Interviewer: What surface does the binder cover on this target, a DUF523 domain-containing protein from a Thermoproteota archaeon?

Designer: A patch of helices and loops, rich in aromatic side chains and including two neighbouring arginines. All structures and binding changes here are computed predictions, unconfirmed by measurement.

Interviewer: The target sequence is: MKDARSGRIILLAHCLLNQNSVVMGLAKRKGPVEELLQLVLREGIGIVQLPCPETGYYGLRRFWAVREQFDNPGFRNYCEKLASEIRDLVREYIRNGYDVIGVIGISGSPSCGVTESGSSENWIGPPYEAKEYDKVKKSGIFIEELRKKLGDLKFEEWDWREVEDSLSKIENLMKKD

The starting minibinder, 63 residues long, is: MSYAFLKKQVKTARAEELLEKAFQAFMRVLEHAKYHGMDERHEQLVRERDDYSDQLLEAIENQ

Co-folded model of the target and the binder:
């Protein structure tokens, strides 16, 4: 390598760099998650921001939904197309010996959760029935489609309930070679 | 849009009606999109939802 490039890349779920795409009313930051961005910048790691499949498919005015509502052929096909484009990009980095650190999702997201997603078997009416809102130990639909395409790539997630733990886990992911 | 969040903010019968119309328009988008993807009907349904959403937000602002 003859220039300033680090040769290191991380893939971030869209909303980690752009809270404007979070379900309206639920954004926690003005734009990017600053602590995560600062960590990535400090380590000299290049960012691939993932598309937001919920915004692209359902729009910004979508209502808060759960995994079961997104687990359908239409949304899965959309996510699979996005995942294929990401796979092609990642393959090129790997083919050239670059370190693709991993994918960072968002815990609880029905599209971008890694270990768990929002869930409800009874989410058939207005979402104000949130007493039946729960979590299931399944990845969100987009993460599932990414896993199919990205194989051995590591997946980690941002958990709003545990910001410092999330930062620590992501930092540890960055230390690997 | 969080229905529960918006429900707490609506204070008139008009705003409440618009919230229900926006939500039902979203449910029609969800149902159509399961099997038909982003076709011309999908775009029409999205526009209908967005129109109700715009009216709802304006009604809330004017309370």
């Amino acid at each position: 390598m003859k220039d300033a490039r680090s040769g290191r890349i991380i893939l971030l779920a869209h909303c980690l760099l752009n809270q404007n795409s979070v379900v309206m009313g639920l954004a926690k930051r003005k734009g990017p998650v600053e602590e995560l961005l600062q960590l990535v910048l400090r380590e000299g790691i290049g960012i691939v921001q993932l598309p937001c499949p919920e915004t692209g498919y359902y729009g910004l005015r979508r209502f808060w939904a759960v995994r079961e509502q997104f687990d359908n052929p239409g949304f899965r096909n959309y996510c699979e197309k996005l995942a294929s484009e990401i796979r092609d990009l990642v393959r090129e980095y790997i083919r050239n010996g670059y370190d693709v650190i991993g994918v960072i999702g968002i815990s609880g997201s029905p599209s971008c959760g890694v270990t768990e997603s929002g869930s409800s078997e009874n989410w058939i009416g207005p979402p104000y029935e949130a007493k039946e809102y729960d979590k299931v130990k399944k990845s969100g639909i987009f993460i599932e489609e990414l896993r199919k395409k990205l194989g051995d790539l590591k997946f980690e997630e941002w958990d709003w309930r545990e910001v410092e733990d999330s930062l620590s886990k992501i930092e540890n992911l960055m230390k690997k070679d | 849009m969080s229905y529960a969040f918006l429900k707490k903010q609506v204070k008139t019968a008009r705003a409440e009606e618009l919230l229900e119309k926006a939500f039902q328009a979203f449910m029609r988008v969800l149902e159509h999109a399961k099997y038909h993807g982003m076709d011309e009907r999908h775009e029409q349904l999205v526009r209908e939802r967005d129109d109700y959403s715009d009216q709802l937000l304006e009604a809330i602002e004017n309370q």

How do they meet?

Designer: The binder's N-terminus and early helix 2 gather around target F63. Helix 2 continues across target Y57 and Y58, and helix 3 runs past target R61. Each trial edits the best design so far, called the parent.

Interviewer: After R49W, does binding to the target go down?

Designer: Yes, predicted binding drops sharply. In helix 3, the arginine lies against target R61 and hydrogen-bonds to the Y58 backbone. Tryptophan touches target Y58, R61 and R62 but loses that bond, and contacts shift at the end of helix 2. The bulky ring may disturb how the binder sits.

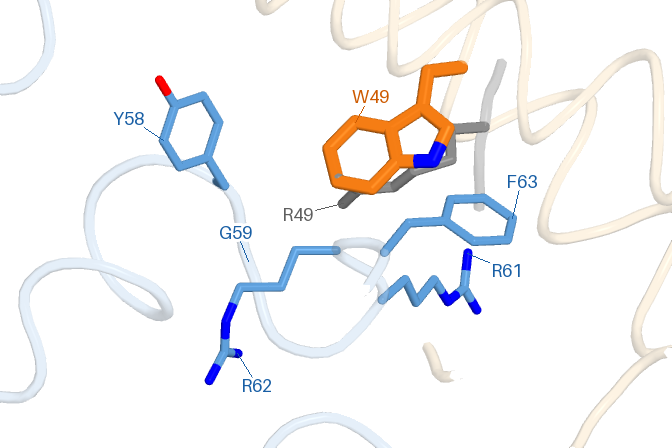
R49W beside target Y58, R61 and R62, with the old side chain gray, the new one orange and target residues blue. These views use one predicted model apiece and draw its polar contacts as dashes; the text counts only contacts that most of the models share.

Interviewer: Does M1Q/R49Y bring a gain in affinity?

Designer: No, it greatly reduces predicted affinity. At the N-terminus, glutamine keeps methionine's backbone hydrogen bonds but gives up its packing against target R61 and F63. Tyrosine bonds to the backbone of target R61 instead of Y58. Either edit could be responsible.

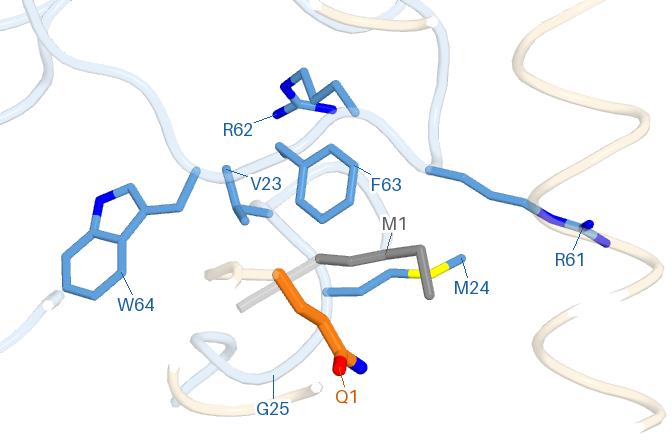
M1Q among target M24, R61, R62, F63 and W64.

Interviewer: Would K8A/R49M bind better or worse than the parent?

Designer: Better, by prediction, and it becomes the parent. Position 8 in helix 1 has no lasting target contact before or after. Methionine loses the bond to target Y58 but rests against R61 and R62, while binder F26 gains target Y58 and A65, and binder L30 gains target F70. A flexible nonpolar chain may suit the arginines' hydrocarbon stems, though neither edit is tested alone.

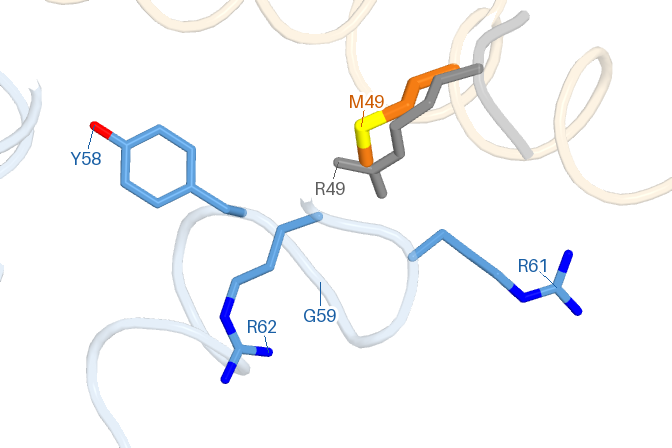
R49M beside target Y58, R61 and R62.

Interviewer: What happens to affinity when L30M/H42Y is introduced?

Designer: Predicted affinity falls steeply. In helix 2, methionine keeps leucine's partners, target Y58, Q69 and F70. In helix 3, tyrosine retains histidine's bond to the target Y57 backbone but no longer nestles against that residue. Binder F26 also loses target A65. The fit seems poorer, but the blame cannot be divided.

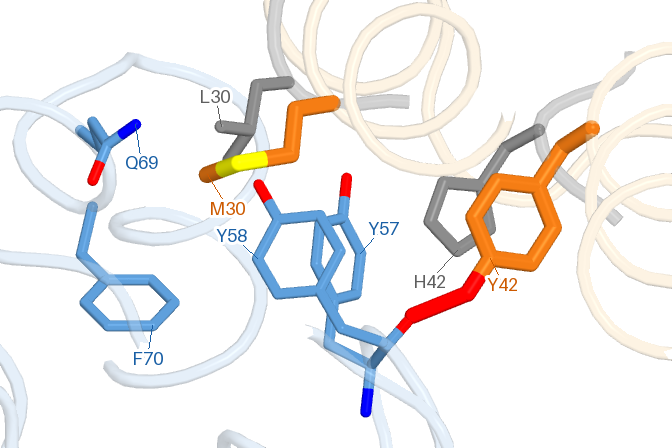
L30M/H42Y with target Y57, Y58, Q69 and F70.

Interviewer: Does binding go down after V29I?

Designer: No, it is predicted to go up, and the edit is carried forward. Both side chains reach from helix 2 to target Y58, so the contacts alone do not explain the gain. Isoleucine's extra carbon plausibly fills the space beside the ring more snugly.

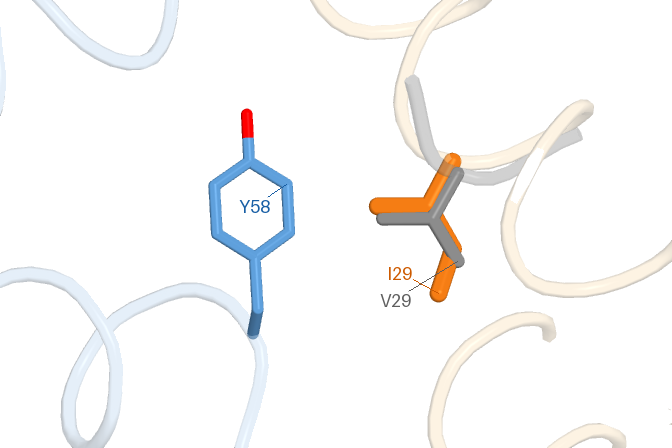
V29I next to target Y58.

Interviewer: Is M1W/L30W an affinity-raising pair?

Designer: No, computed affinity is much lower. Both tryptophans keep their predecessors' partners, and W30 adds target A65. However, binder A22, F26 and I29 lose target F63, A65 and Y58 respectively. One or both rings may crowd helix 2 out of its close fit.

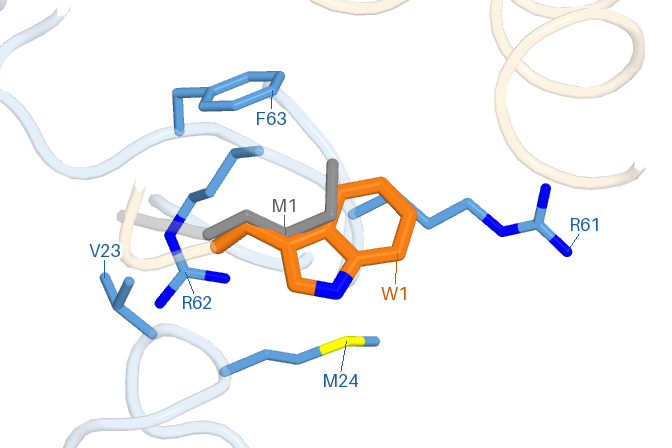
M1W near target M24, R61, R62 and F63.

Interviewer: Would H36Y bind better or worse than the parent?

Designer: Neither; the prediction is about the same, so the parent stays. Either ring in this loop only grazes target Y57 and G74, probably too lightly to matter.

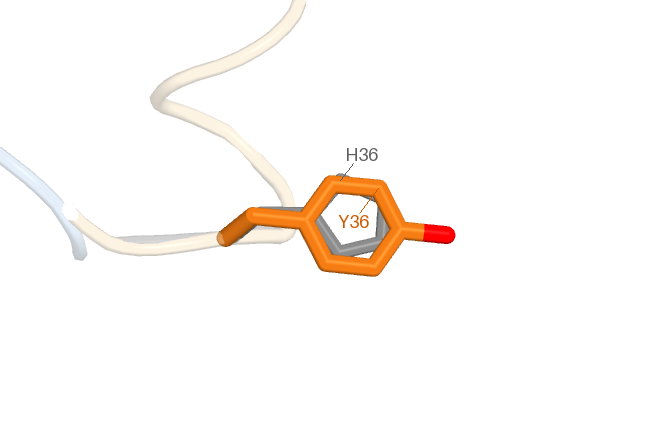
H36Y, with no target residue near enough to draw.

Interviewer: What does A33R/M38Y do to affinity?

Designer: Modelled affinity falls a long way. Replacing the small helix 2 alanine with arginine adds hydrogen bonds to target Y57 but loses the backbone bond to target G74. Loop residue M38 lies against target Y57 and Y78, whereas tyrosine finds no stable partner. Binder I29 also loses its packing and H42 its hydrogen bond. The new bonds apparently cannot repay these losses.

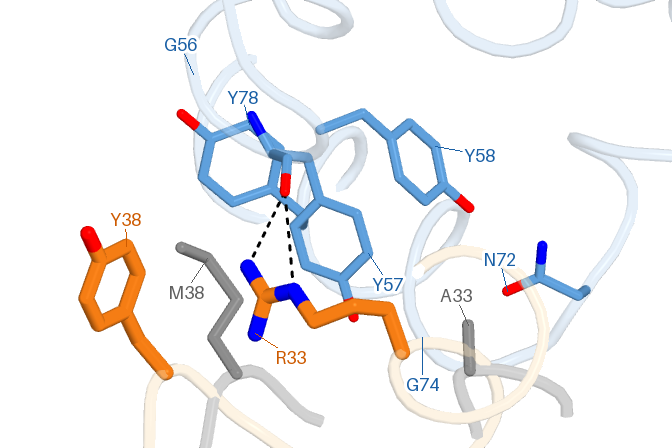
A33R/M38Y with target Y57, Y58, G74 and Y78.

Interviewer: After A4E/F26W, does binding weaken?

Designer: No, predicted binding stays level, and neither edit is kept. Position 4 in helix 1 moves from target E129 to Y128. In helix 2, tryptophan keeps target Y58, R62 and F63 and trades A65 for F70, suggesting that this site has room for a larger ring.

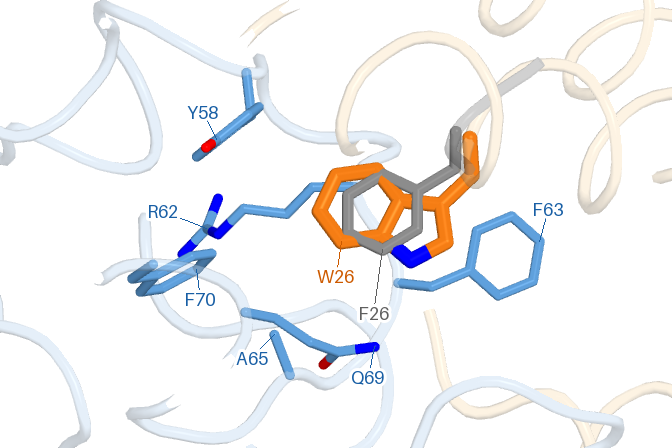
F26W among target Y58, R62, F63, A65 and F70.

Interviewer: Does S2N/A33S improve affinity?

Designer: Yes, predicted affinity improves, making this the parent. In the N-terminal loop, S2 only brushes target M24 and F63, while asparagine settles against W64. Serine at 33 preserves alanine's packing with target Y57 and backbone bond to G74, adding a hydrogen bond to Y57 and contact with N72. Its hydroxyl seems small enough to fit without crowding, though either edit could supply the gain.

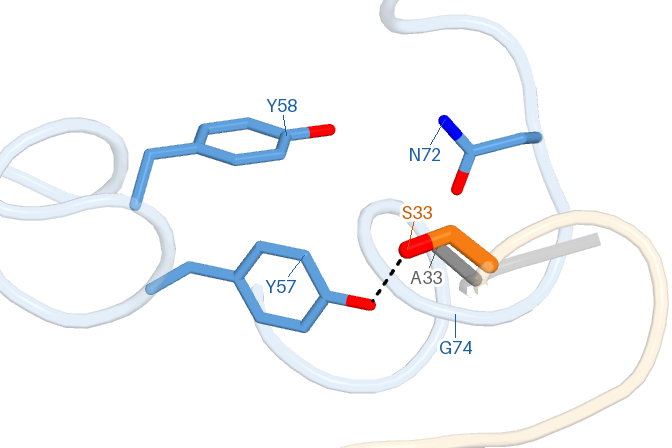
A33S beside target Y57, N72 and G74.

Interviewer: Is H42S/D54E a better or worse binder than the parent?

Designer: Worse, in the prediction. Both edits remove helix 3 interactions. Serine loses histidine's packing and hydrogen bond with target Y57, presumably being too short. Glutamate keeps aspartate's charge but loses its salt bridge to target R61, so matching charge is not enough to preserve that pairing.

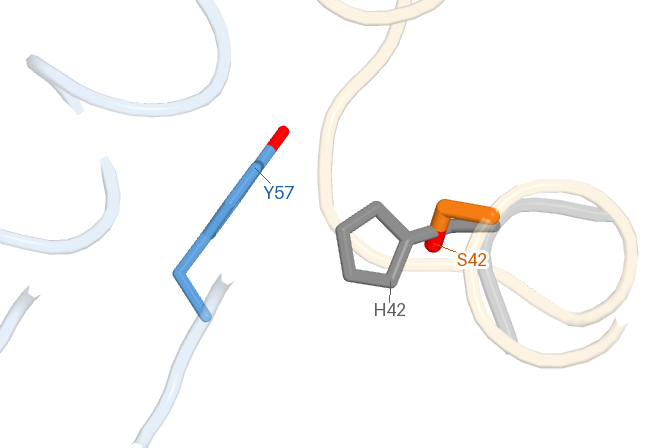
H42S near target Y57.

Interviewer: What happens to affinity with E20L?

Designer: It is expected to hold steady, and the parent stands. Neither side chain at this helix 2 position keeps hold of the target. Binder F23 picks up target G125 without evident benefit.

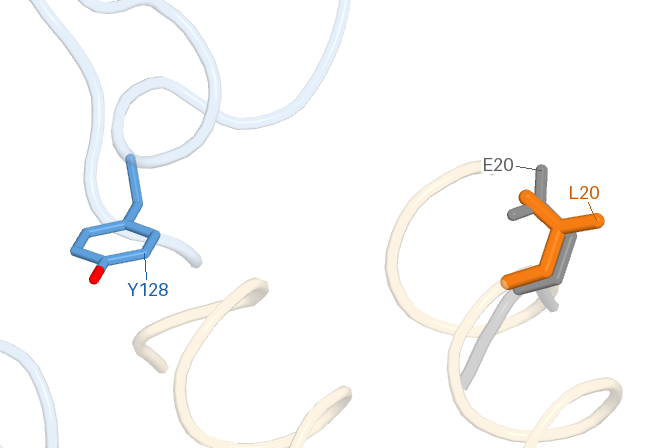
E20L with target Y128.

Interviewer: Does F26W/E43R make binding go down?

Designer: No, computed binding stays level, leaving the parent in place. Tryptophan keeps all of phenylalanine's partners and adds target F70, but binder L30 loses F70, so the changes may cancel. Position 43 in helix 3 has no steady partner either way.

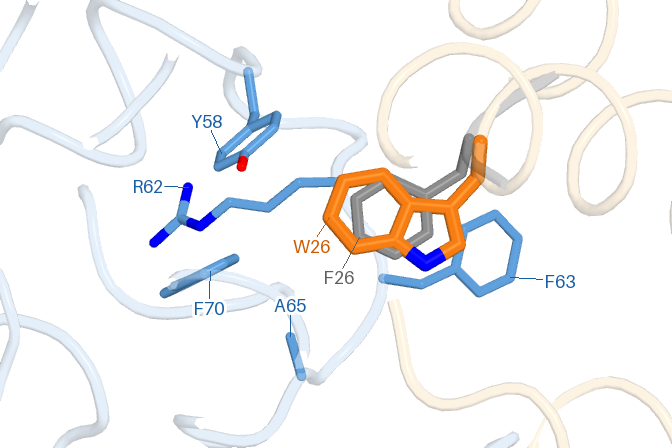
F26W with target Y58, R62, F63, A65 and F70.

Interviewer: Is there an affinity gain from F26Y/L30Y?

Designer: No, the pair reduces predicted affinity. Position 26 loses target R62 and A65, and position 30 loses target Y58 and F70, keeping only Q69. Binder S33 also parts from target N72. Burying hydroxyls without partners is costly and might contribute, but the two effects are not separated.

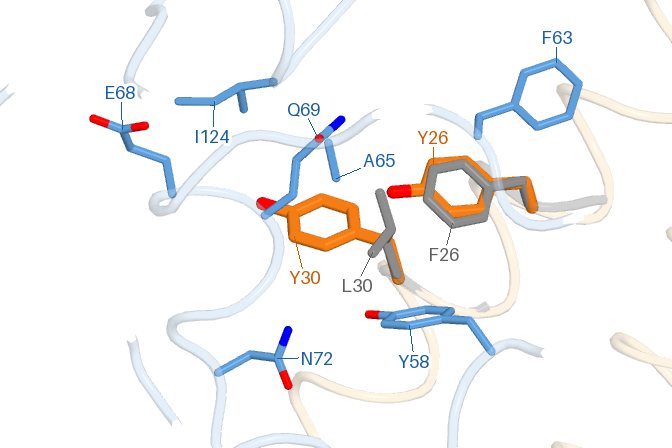
F26Y/L30Y among target Y58, F63, A65, Q69 and N72.

Interviewer: Would L30P/L57D bind better or worse than the parent?

Designer: Far worse, as predicted. In the parent, binder L30 meets target Y58, Q69 and F70, while L57 in helix 3 skims target R61. The variant cannot be placed reliably, so its contacts are unknown. Proline lacks the backbone amide hydrogen that helices rely on and may disrupt helix 2, though the aspartate could contribute.

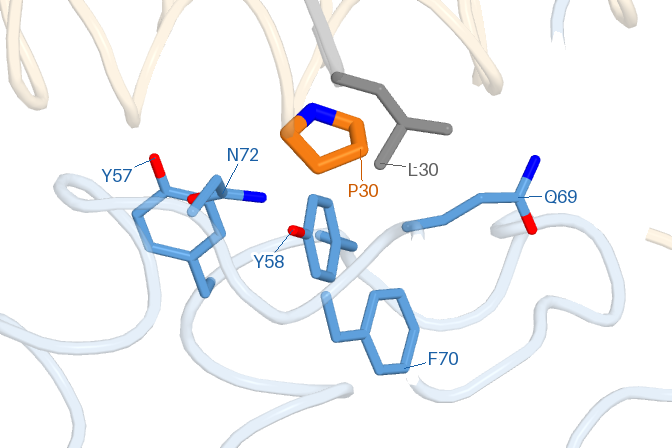
L30P laid onto the parent's pose, near target Y58, Q69 and F70.

Interviewer: How does affinity respond to G37F/L57W?

Designer: Predicted affinity holds steady, and the edits are not kept. The loop glycine hardly reaches target Y57 and G74, whereas phenylalanine leans on P73 and N77. Tryptophan loses leucine's faint contact with target R61. These peripheral contacts may count for little.

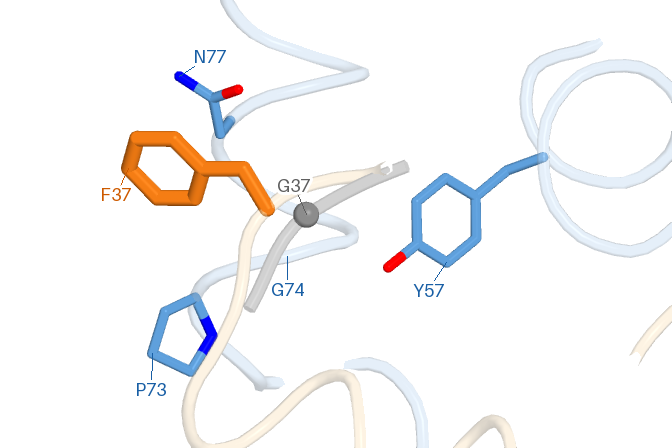
G37F beside target Y57, P73, G74 and N77.

Interviewer: Which design is best overall?

Designer: The one carrying S2N/K8A/V29I/A33S/R49M. It is predicted to bind far better than the start, with a confidently modelled interface.

Its sequence is: MNYAFLKAQVKTARAEELLEKAFQAFMRILEHSKYHGMDERHEQLVREMDDYSDQLLEAIENQ

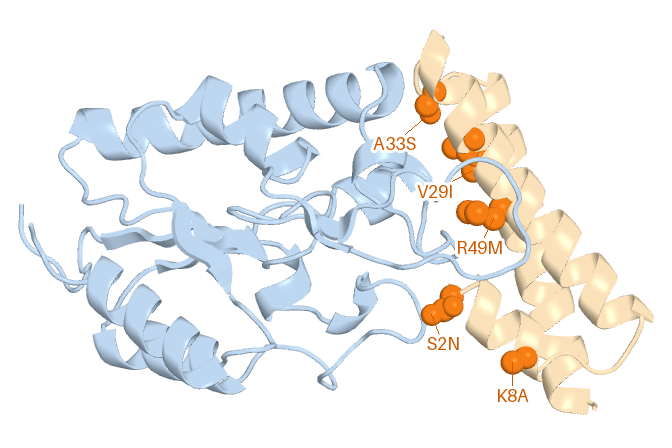
The whole final complex, with the target pale blue, the binder pale orange and side chains that differ from the start as orange spheres.

Interviewer: What does this target want from a binder?

Designer: The predictions favor closely fitted nonpolar cover for its aromatic residues. Binder M1, Y3, L19, A22, F23 and F26 surround target F63, with M1 also making backbone bonds to target R62 and W64. Target Y58 is served by isoleucine at 29, the only gain traced to a single edit, along with leucine at 30 and phenylalanine at 26, where tryptophan also seems tolerated.

Around target Y57, they favor a small residue such as serine at 33, methionine at 38 and a hydrogen-bonding histidine at 42. Beside the target's arginines, they favor flexible methionine at 49 and aspartate at 54 for the salt bridge to R61. Asparagine at 2 adds contact with target W64.

They argue against aromatic rings at 49 and, less certainly because the edits come in pairs, against replacing binder M1, L30, M38, H42 or D54, or putting a long side chain at 33. The edits at 4, 20, 36, 37 and 43 show no predicted benefit. Overall, the predictions favor modest changes that preserve neighbouring contacts over large side chains that displace them.